Nanobody designs against a Nitrosopumilus output domain

The target is a Nitrosopumilus output domain-containing protein from Candidatus Marsarchaeota group 2, possibly just one domain of it. Its site is mostly helical and largely nonpolar, and the binder is a nanobody of 119 residues.

Target sequence: MVLPLSEREAEIADCVDKVLTEVLGEFAKRAIMITMNEKGITPSDIVNQPDRFMDGLRSVFGSGAGVLEKAFIFEVCKRFRVDTRSVANLSFADLVKRMRNHSEG

Starting binder: QVKLQESGGGLVQPGESLTLSCAVSVRLFNFILTGWYRQAPGKQREMVASIFQLGIISYLDSVKGRFTVSRDNTKNTVKLQMNSLKPEDTAIYYCNAIVVERGSFEHYWGQGTQVTVSS

Predicted structure:
Amino acid sequence: MVLPLSEREAEIADCVDKVLTEVLGEFAKRAIMITMNEKGITPSDIVNQPDRFMDGLRSVFGSGAGVLEKAFIFEVCKRFRVDTRSVANLSFADLVKRMRNHSEG
Amino acid sequence: QVKLQESGGGLVQPGESLTLSCAVSVRLFNFILTGWYRQAPGKQREMVASIFQLGIISYLDSVKGRFTVSRDNTKNTVKLQMNSLKPEDTAIYYCNAIVVERGSFEHYWGQGTQVTVSS
């Protein structure tokens, strides 16, 4: 059964949160989210404005944001049982758009 | 292989200052996070101060205004200036770094330096 849109969005956001916690730890993750919120970037942007969210991370981590992006993609693929080879050329934002749609269009 | 070595710990009186230094043994300017943790006897290790890759800094609330973390990328050092020291700052202080190696995140820790503030 395909999950409702709101549940797919919650699962995507949870994937990002899990990766950030595993890489940075809870303290540093919270500090980054506060910093991004001061720039007007909120957790809802993970799903609603994923390019904007990733730009926020680039402003904090520079080149490290690209490695985080790959980890996000991997975690989303794991969560939704998507073959990572099928999305090898997608950005995180492209993957989010794909996962929010019923059809792959 | 990244190695971190702390120095500058010691015994001080309340209100005094110390500067901790962390030497990084390799040319890694791409730390995504570096900074200082501490662990007091019988307590969990806690983050004291951190510097993110592009220079954003975060502090533990109880040290804000007293501690200053800095990084010198040309000297490969991370420093922690600790002013107005209190007995509750007594702990082993560890330098930490998270770097990207071969597409994954690697955590490195120093061996720690003891800071003791007399009560």
């Amino acid at each position: 059964m395909v999950l409702p849109l709101s549940e797919r969005e919650a699962e995507i956001a949870d994937c990002v949160d899990k990766v950030l916690t595993e890489v940075l730890g809870e303290f540093a993750k919270r500090a980054i989210m506060i910093t991004m919120n001061e720039k007007g970037i909120t957790p809802s942007d993970i799903v609603n404005q994923p390019d904007r969210f990733m730009d926020g991370l680039r402003s904090v981590f520079g080149s490290g944001a690209g490695v985080l992006e790959k980890a996000f993609i991997f975690e989303v693929c794991k969560r939704f049982r998507v073959d990572t080879r099928s999305v090898a050329n997608l950005s995180f934002a492209d993957l989010v758009k794909r996962m929010r749609n019923h059809s792959e269009g | 292989q990244v190695k971190l070595q702390e120095s500058g710990g010691g015994l001080v009186q309340p209100g005094e200052s110390l500067t901790l230094s962390c030497a990084v043994s390799v040319r890694l300017f791409n730390f995504i996070l570096t900074g200082w943790y501490r662990q007091a006897p019988g307590k969990q290790r806690e983050m004291v101060a951190s510097i993110f890759q592009l220079g954003i800094i975060s502090y533990l609330d109880s040290v804000k205004g007293r501690f200053t973390v800095s990084r010198d990328n040309t000297k490969n050092t991370v420093k922690l200036q600790m002013n107005s020291l209190k007995p509750e700052d007594t702990a082993i202080y560890y330098c930490n770094a998270i770097v990207v190696e071969r597409g994954s995140f690697e955590h490195y820790w120093g061996q720690g330096t003891q800071v003791t503030v007399s009560s």

Numbering runs sequentially along each chain, with no antibody scheme. The site takes in two stretches of the target, Val23 to Thr35 and Arg58 to Leu68. Every swap is in the binder, and the residues it is said to touch are the target's. All structures and binding effects here are computed, not measured, and could be mistaken.

1. His107, in the binder's CDR3, hydrogen-bonds to the backbone of the target's Val23. Does His107 to Arg affect binding? It seems to: predicted binding improves, and this design becomes the running best. The arginine bonds to the backbone of Leu24 instead. Its long, flexible side chain probably brings a hydrogen-bond donor to the backbone at a better angle.

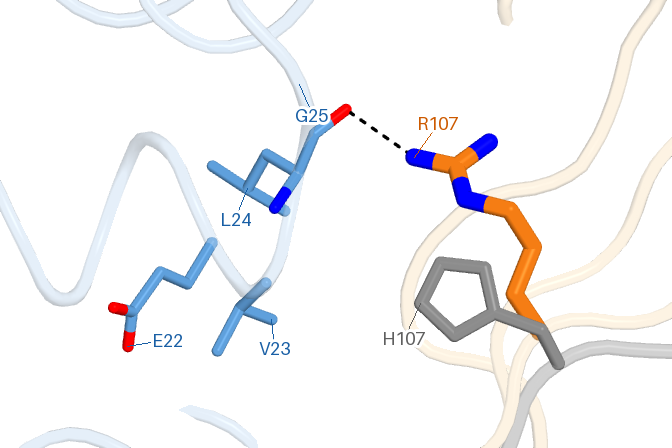
His107 to Arg beside target Glu22, Val23, Leu24 and Gly25, with the old side chain gray, the new one orange and target residues blue. Throughout, dashed lines are the polar contacts of just the one model drawn; the discussion ignores those that don't recur across predictions.

2. Leu33 in CDR1 only grazes the target's Leu24 and Ala28, while Ile56 in CDR2 rests on Thr35 and Val60. Should we expect Leu33 to Ala with Ile56 to Val to leave binding intact, or change it? Change it, for the better, by prediction, and both swaps join the running best. Ala33 has no lasting contact, and Val56 keeps only Val60. The contacts don't explain the gain, and neither swap can be credited alone.

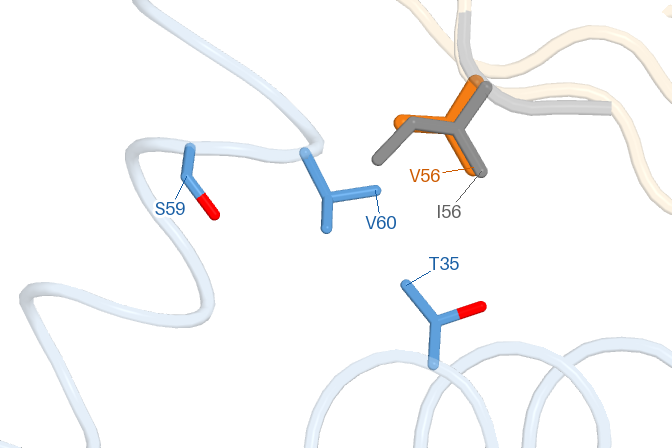
Ile56 to Val, with target Thr35, Ser59 and Val60.

3. Phe52 in CDR2 lies against the target's Ala28, Ile32, Val60 and Phe61, and Ile98 in CDR3 against Val23 and Leu24. If our budget covers only improvements, does Phe52 to Leu with Ile98 to Tyr qualify? It doesn't; predicted binding falls sharply. No reliable bound arrangement emerges. Leucine may underfill the ring's space, or tyrosine may crowd a spot suited to isoleucine.

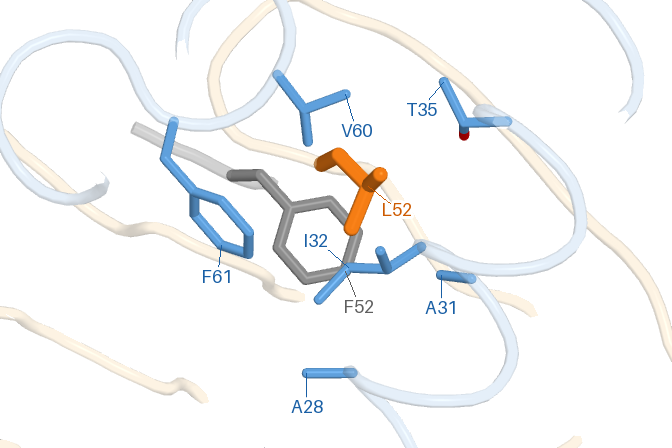
Phe52 to Leu, with target Ala28, Ile32, Val60 and Phe61.

4. Leu54 in CDR2 covers the target's Ser59, Val60, Phe61 and Gly62, and its backbone hydrogen-bonds to that of Val60. Is Leu54 to Gly deleterious? Yes, it is predicted to be. The backbone bond survives but the packing goes, so the leucine side chain seems to contribute in its own right. Glycine may also loosen the loop.

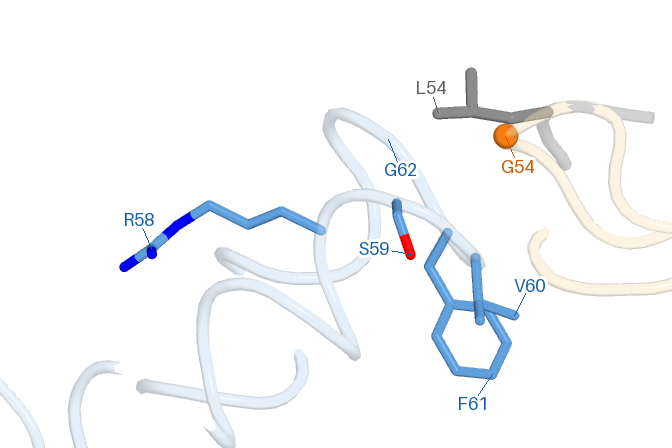
Leu54 to Gly, with target Ser59, Val60, Phe61 and Gly62.

5. Ile98 sits against the target's Val23 and Leu24, and Arg107 bonds to the Leu24 backbone. Does Ile98 to Leu with Arg107 to Ile make a difference? It seems to: predicted binding weakens greatly. The binder can no longer be placed with confidence. An isoleucine side chain cannot make arginine's hydrogen bond, a plausible cost, though the changed branching at 98 may matter too.

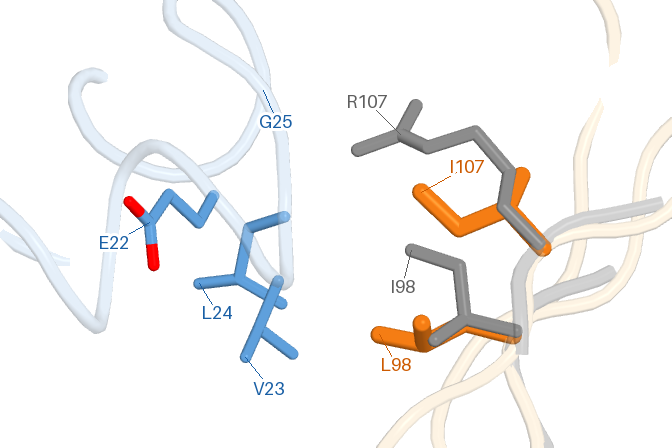
Arg107 to Ile and Ile98 to Leu, laid onto the earlier design's pose, with target Val23, Leu24 and Gly25.

6. Gln53 in CDR2 leans on the target's Phe61 and hydrogen-bonds to Ser63 and the backbone of Gly64. Will Gln53 to Ser leave binding intact, or change it? Change it, for the worse, in the prediction. Serine still touches Phe61 but bonds to the backbones of Val60 and Phe61 instead. The binder's Ile32 gains Gly64, while its Leu54 loses Phe61. Serine is probably too short to reach glutamine's partners.

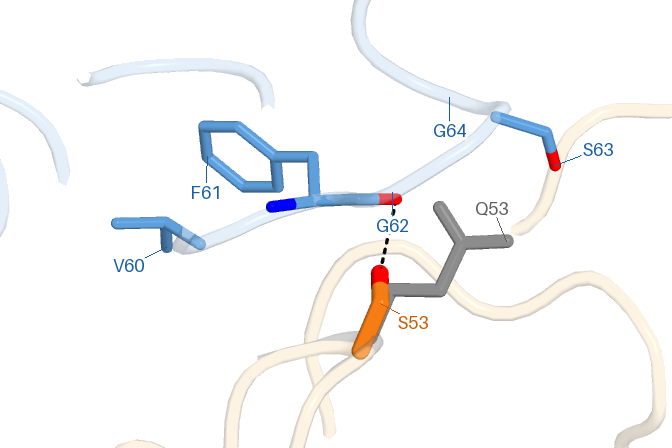
Gln53 to Ser, with target Val60, Phe61, Ser63 and Gly64.

7. Gln53 meets the target's Phe61, Ser63 and Gly64, while Gly103 in CDR3 just brushes Val67. Does Gln53 to Val with Gly103 to Glu earn a place in our budget? It doesn't; computed binding drops steeply. Valine keeps Phe61 but loses the hydrogen bonds, and Glu103 forms a salt bridge with Lys70. The binder's Val56 gains Thr35, but its Met47 and Phe52 lose Ala28 and its Ile98 loses Val23. The salt bridge apparently cannot make up for these losses.

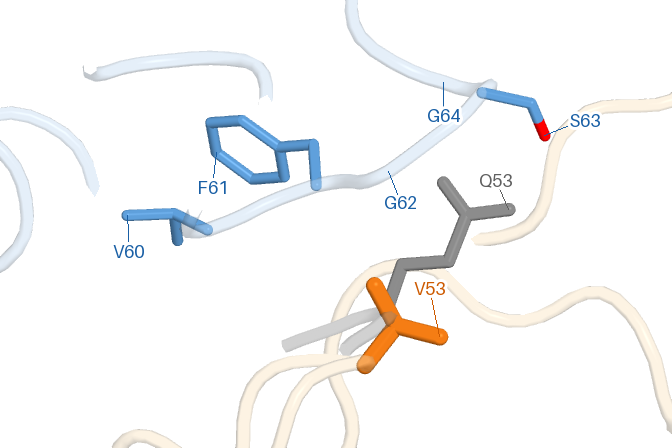
Gln53 to Val, with target Phe61, Ser63 and Gly64.

8. The binder's Ile32, in CDR1, touches the target's Phe61, and Val100 in CDR3 touches Val67. Is Ile32 to Leu with Val100 to Ile harmful? No; it is predicted to be advantageous, and both swaps enter the running best. Leu32 reaches Leu24 and Gly64 as well as Phe61, while Ile100 only skims Gly64 and Val67. Leucine branches farther from the backbone, which may let it span both stretches of the site, but the pair shares the credit.

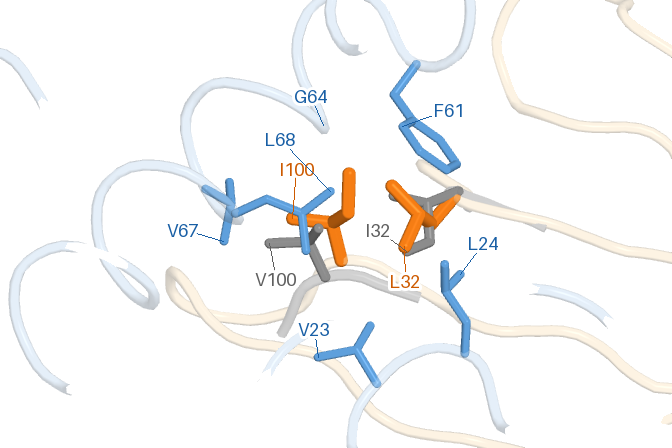
Ile32 to Leu and Val100 to Ile, with target Leu24, Phe61, Gly64 and Val67.

9. Phe105 in CDR3 nestles against the target's Val23, Val67 and Leu68, and Arg107 bonds to the Leu24 backbone. Does Phe105 to Tyr with Arg107 to Thr affect binding? It seems to: modelled binding is far weaker. Tyrosine keeps only Val23, and threonine makes no lasting contact. A hydroxyl may be unwelcome in this greasy patch, and threonine is probably too short to reach the backbone.

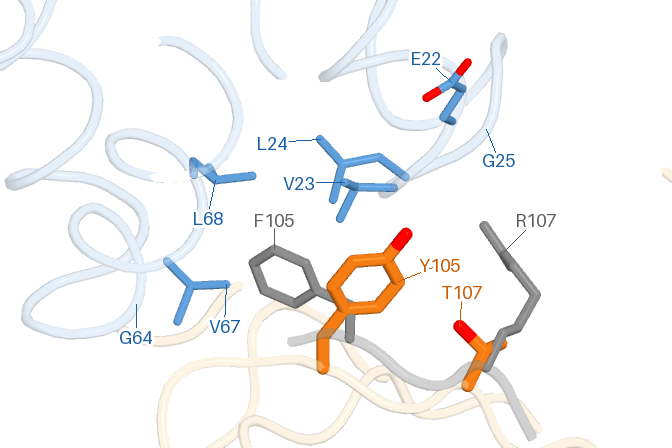
Phe105 to Tyr and Arg107 to Thr, with target Val23, Leu24, Val67 and Leu68.

10. Leu54 covers the target's Ser59 through Gly62, and Ser58 in CDR2 grazes Ala31. Should binding hold or change after Leu54 to Ile with Ser58 to Leu? It is predicted to change, much for the worse. Ile54 keeps Val60 and Gly62 but loses Ser59, Phe61 and the backbone bond. Leu58 meets the target's Ala31, Ile32 and Thr35, while the binder's Phe52 loses Ala28. Branching close to the backbone at 54, or bulk at 58, may unseat the loop.

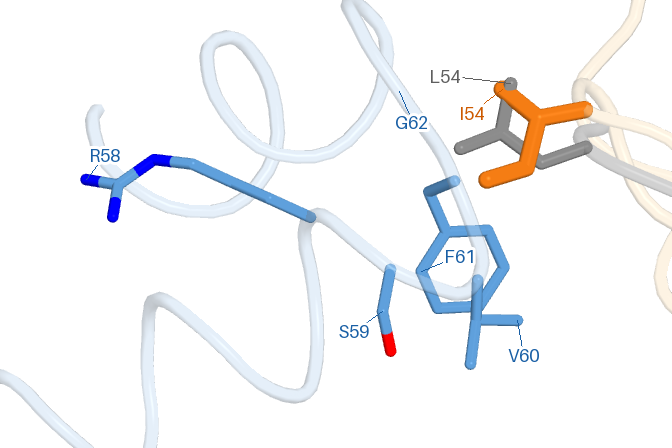
Leu54 to Ile, with target Ser59, Val60, Phe61 and Gly62.

11. The binder's Leu32 spans the target's Leu24, Phe61 and Gly64, and Gln53 meets Phe61, Ser63 and Gly64. Is Leu32 to Ile with Gln53 to Arg an improvement we could pay for? It isn't; predicted binding goes down a long way. Position 32 falls back to Phe61 alone. Arginine keeps Phe61 and Ser63 but loses the Gly64 bond, and the binder's Ile100 settles against Val67. Both swaps give up Gly64, which may be part of the cost.

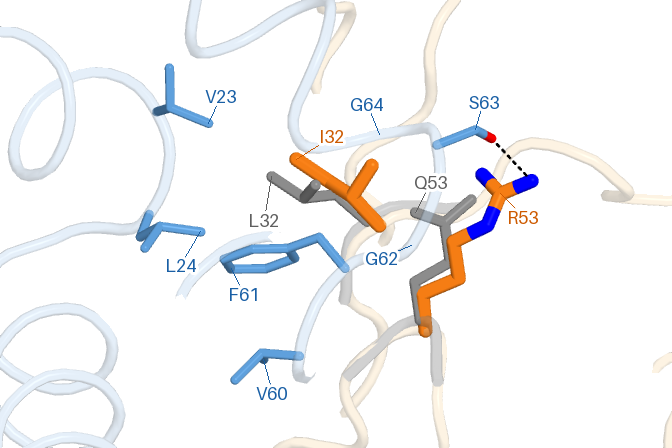
Gln53 to Arg and Leu32 to Ile, with target Leu24, Phe61, Ser63 and Gly64.

12. Ser104 in CDR3 makes only glancing contact with the target's Val67. Is Ser104 to Arg deleterious? No, it is predicted to be about neutral, and the running best keeps its serine. The arginine finds no lasting partner. It probably points into solvent, where a large charged side chain costs little and earns little.

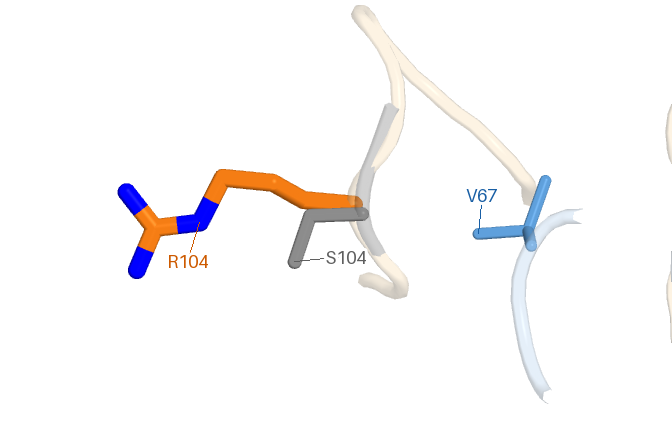
Ser104 to Arg, with target Val67.

13. Leu32 touches the target's Leu24, Phe61 and Gly64, and Leu54 lies along Ser59 to Gly62, backbone-bonded to Val60. Does Leu32 to Met with Leu54 to Pro alter binding? It seems to: predicted binding weakens severely. No dependable complex is found. Proline lacks a backbone NH and restricts the loop's shape, so it is a natural suspect, but methionine's part cannot be separated out.

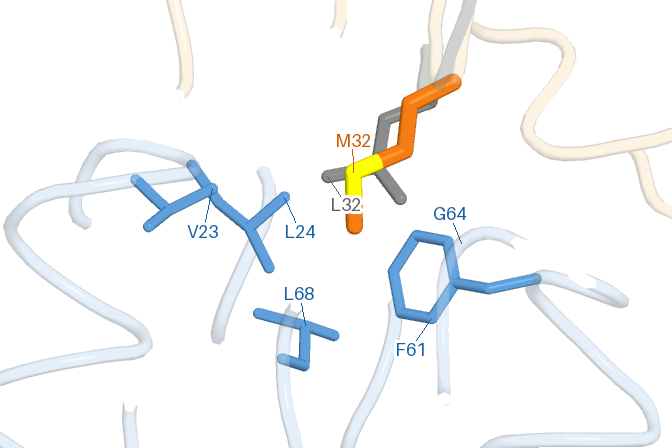
Leu32 to Met, with target Leu24, Phe61 and Gly64.

14. Ile98 rests on the target's Val23 and Leu24, and Gly103 brushes Val67. Do we expect Ile98 to Leu with Gly103 to Val to preserve binding, or change it? Change it, for the worse, as computed. Both new residues touch just what the old ones did, so the contacts don't explain the decline. Leucine may fit less snugly, or the loop may need glycine's flexibility.

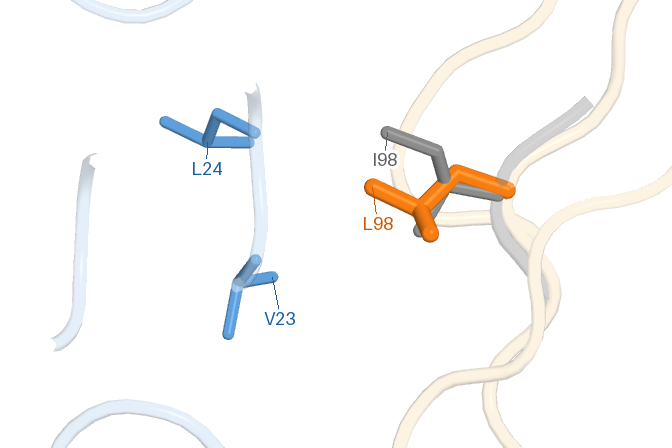
Ile98 to Leu, with target Val23 and Leu24.

15. Phe105 fills the patch formed by the target's Val23, Val67 and Leu68, and Arg107 bonds to the Leu24 backbone. With room only for gains, would we take Phe105 to Glu with Arg107 to Lys? We wouldn't; predicted binding plunges. The binder's position on the target becomes uncertain. Setting a carboxylate among nonpolar side chains is probably costly, and lysine keeps arginine's charge without necessarily matching its bonding geometry.

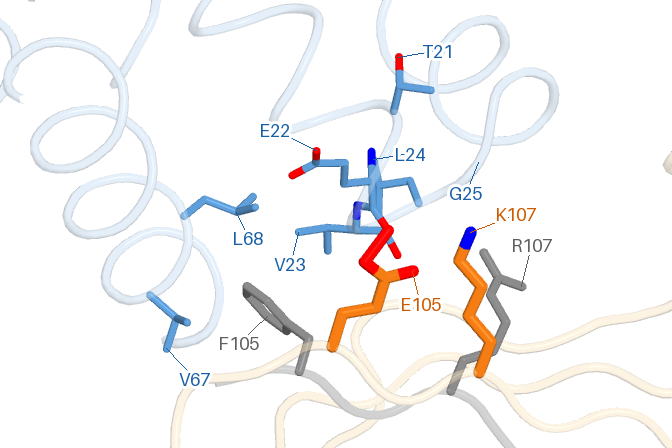
Phe105 to Glu and Arg107 to Lys, with target Val23, Leu24, Val67 and Leu68.

16. Between them, Gln53 and Leu54 hold the target from Ser59 to Gly64 through packing and hydrogen bonds. Does Gln53 to His with Leu54 to Phe hurt binding? Yes, heavily, according to the prediction. No trustworthy pose results. Rigid rings side by side may be unable to follow a surface that the more flexible residues fit closely, though either swap could be responsible.

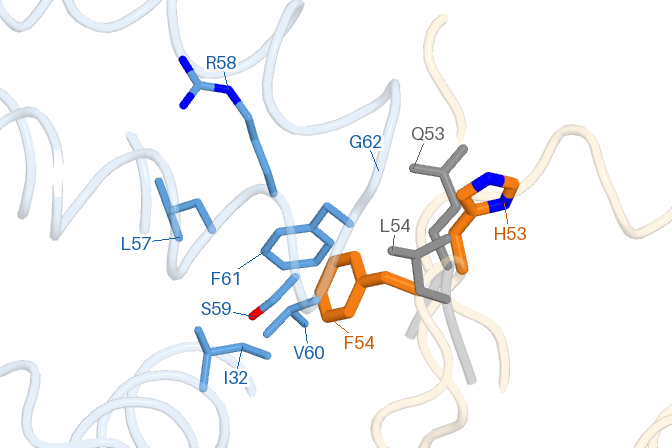
Leu54 to Phe and Gln53 to His, laid onto the earlier design's pose, with target Ser59, Val60, Phe61 and Gly62.

17. Phe52 lies against the target's Ala28, Ile32, Val60 and Phe61, and Ser58 grazes Ala31. Does Phe52 to Thr with Ser58 to Leu matter for binding? It seems to: computed binding is much weaker. Threonine keeps Val60 and Phe61 and bonds to the Val60 backbone, but loses Ala28 and Ile32. Leu58 meets the target's Ala31 and Ile32. The binder's Gln53 gains a bond to the Ser63 backbone, and its Met47 loses Phe27. The new contacts probably cannot replace a ring bridging both stretches.

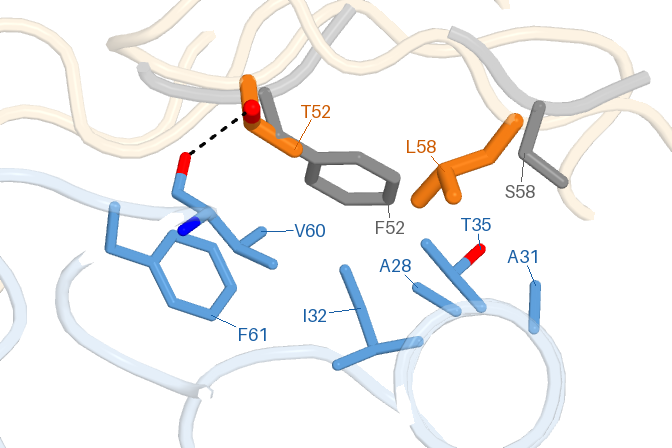
Phe52 to Thr and Ser58 to Leu, with target Ala28, Ala31, Ile32, Val60 and Phe61.

18. Phe105 touches the target's Val23, Val67 and Leu68. Will Phe105 to Tyr on its own leave binding intact, or change it? Change it, for the worse, the prediction says. Again tyrosine keeps only Val23, so the hydroxyl alone seems enough to pull the ring off Val67 and Leu68. The loss is smaller than in design 9, suggesting that Arg107 to Thr carries a cost of its own there.

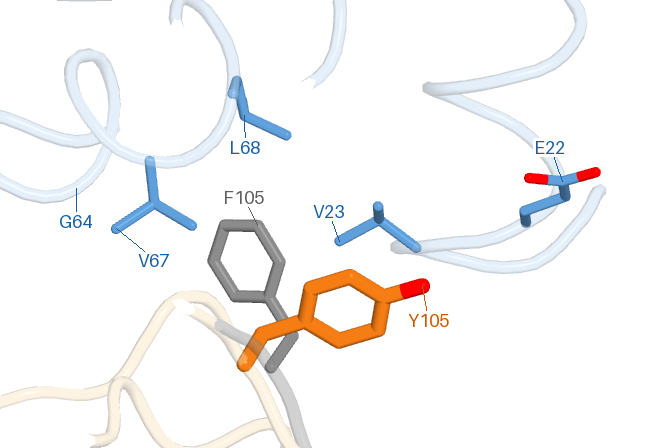
Phe105 to Tyr, with target Val23, Val67 and Leu68.

19. Phe52 bridges the target's Ala28 and Ile32 to Val60 and Phe61, and Ser58 brushes Ala31. Does Phe52 to Trp with Ser58 to Ile make the budget? It doesn't; predicted binding falls far. Tryptophan gains Leu24 but loses Val60, and Ile58 meets the target's Phe27, Ala28, Ala31 and Ile32. The binder's Leu32 loses Gly64, its Glu46 loses Phe27 and its Ile98 loses Val23. The added bulk likely shifts the binder off its other supports.

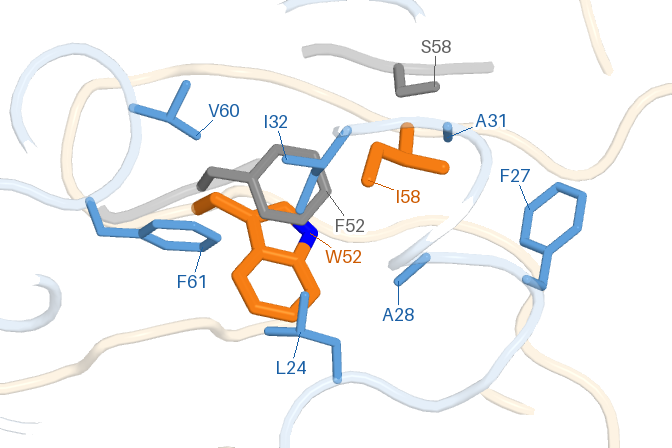
Phe52 to Trp and Ser58 to Ile, with target Leu24, Phe27, Ala28, Ala31, Ile32, Val60 and Phe61.

The overall best is design 8, carrying Ile32 to Leu, Leu33 to Ala, Ile56 to Val, Val100 to Ile and His107 to Arg. It is predicted to bind far better than the start, with a confidently modelled interface.

Final binder: QVKLQESGGGLVQPGESLTLSCAVSVRLFNFLATGWYRQAPGKQREMVASIFQLGVISYLDSVKGRFTVSRDNTKNTVKLQMNSLKPEDTAIYYCNAIVIERGSFERYWGQGTQVTVSS

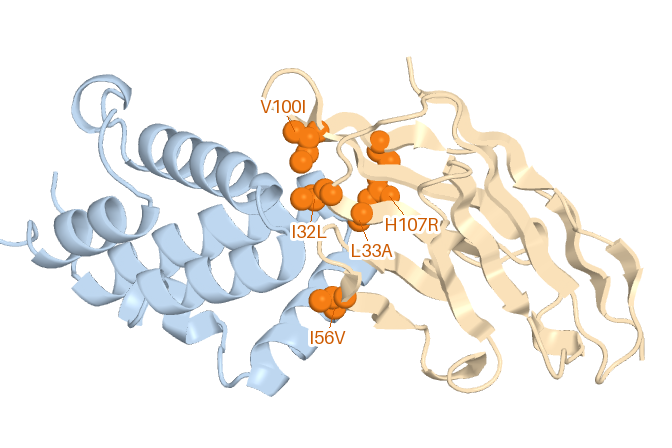
The whole final complex, target pale blue and binder pale orange, with side chains that differ from the start as orange spheres.

So what does this target want? The predictions favor nonpolar side chains of closely matched shape. The binder's Phe52 bridges the target's Ala28 and Ile32 to Val60 and Phe61, and Phe105 covers Val23, Val67 and Leu68. Leu54 follows Ser59 to Gly62 while keeping its backbone bond, Leu32 links Leu24 to Phe61 and Gly64, and Ile98 rests on Val23 and Leu24. At the edges, Val56 meets Val60, and the framework's Glu46 and Met47 meet Phe27, with Met47 also reaching Ala28. The favored polar residues are long enough to reach their partners: Gln53 for Ser63 and the Gly64 backbone, and Arg107 for the Leu24 backbone.

The predictions argue against shortening 53, removing the side chain at 54 or adding a hydroxyl at 105, each tested alone. On the weaker evidence of paired swaps, they also disfavor resizing 52, adding bulk at 58, placing a charge at 105 and replacing Ile98, Gly103 or Arg107. Position 104 tolerates arginine without benefit. New contacts are best avoided when they come at the expense of the fit already there.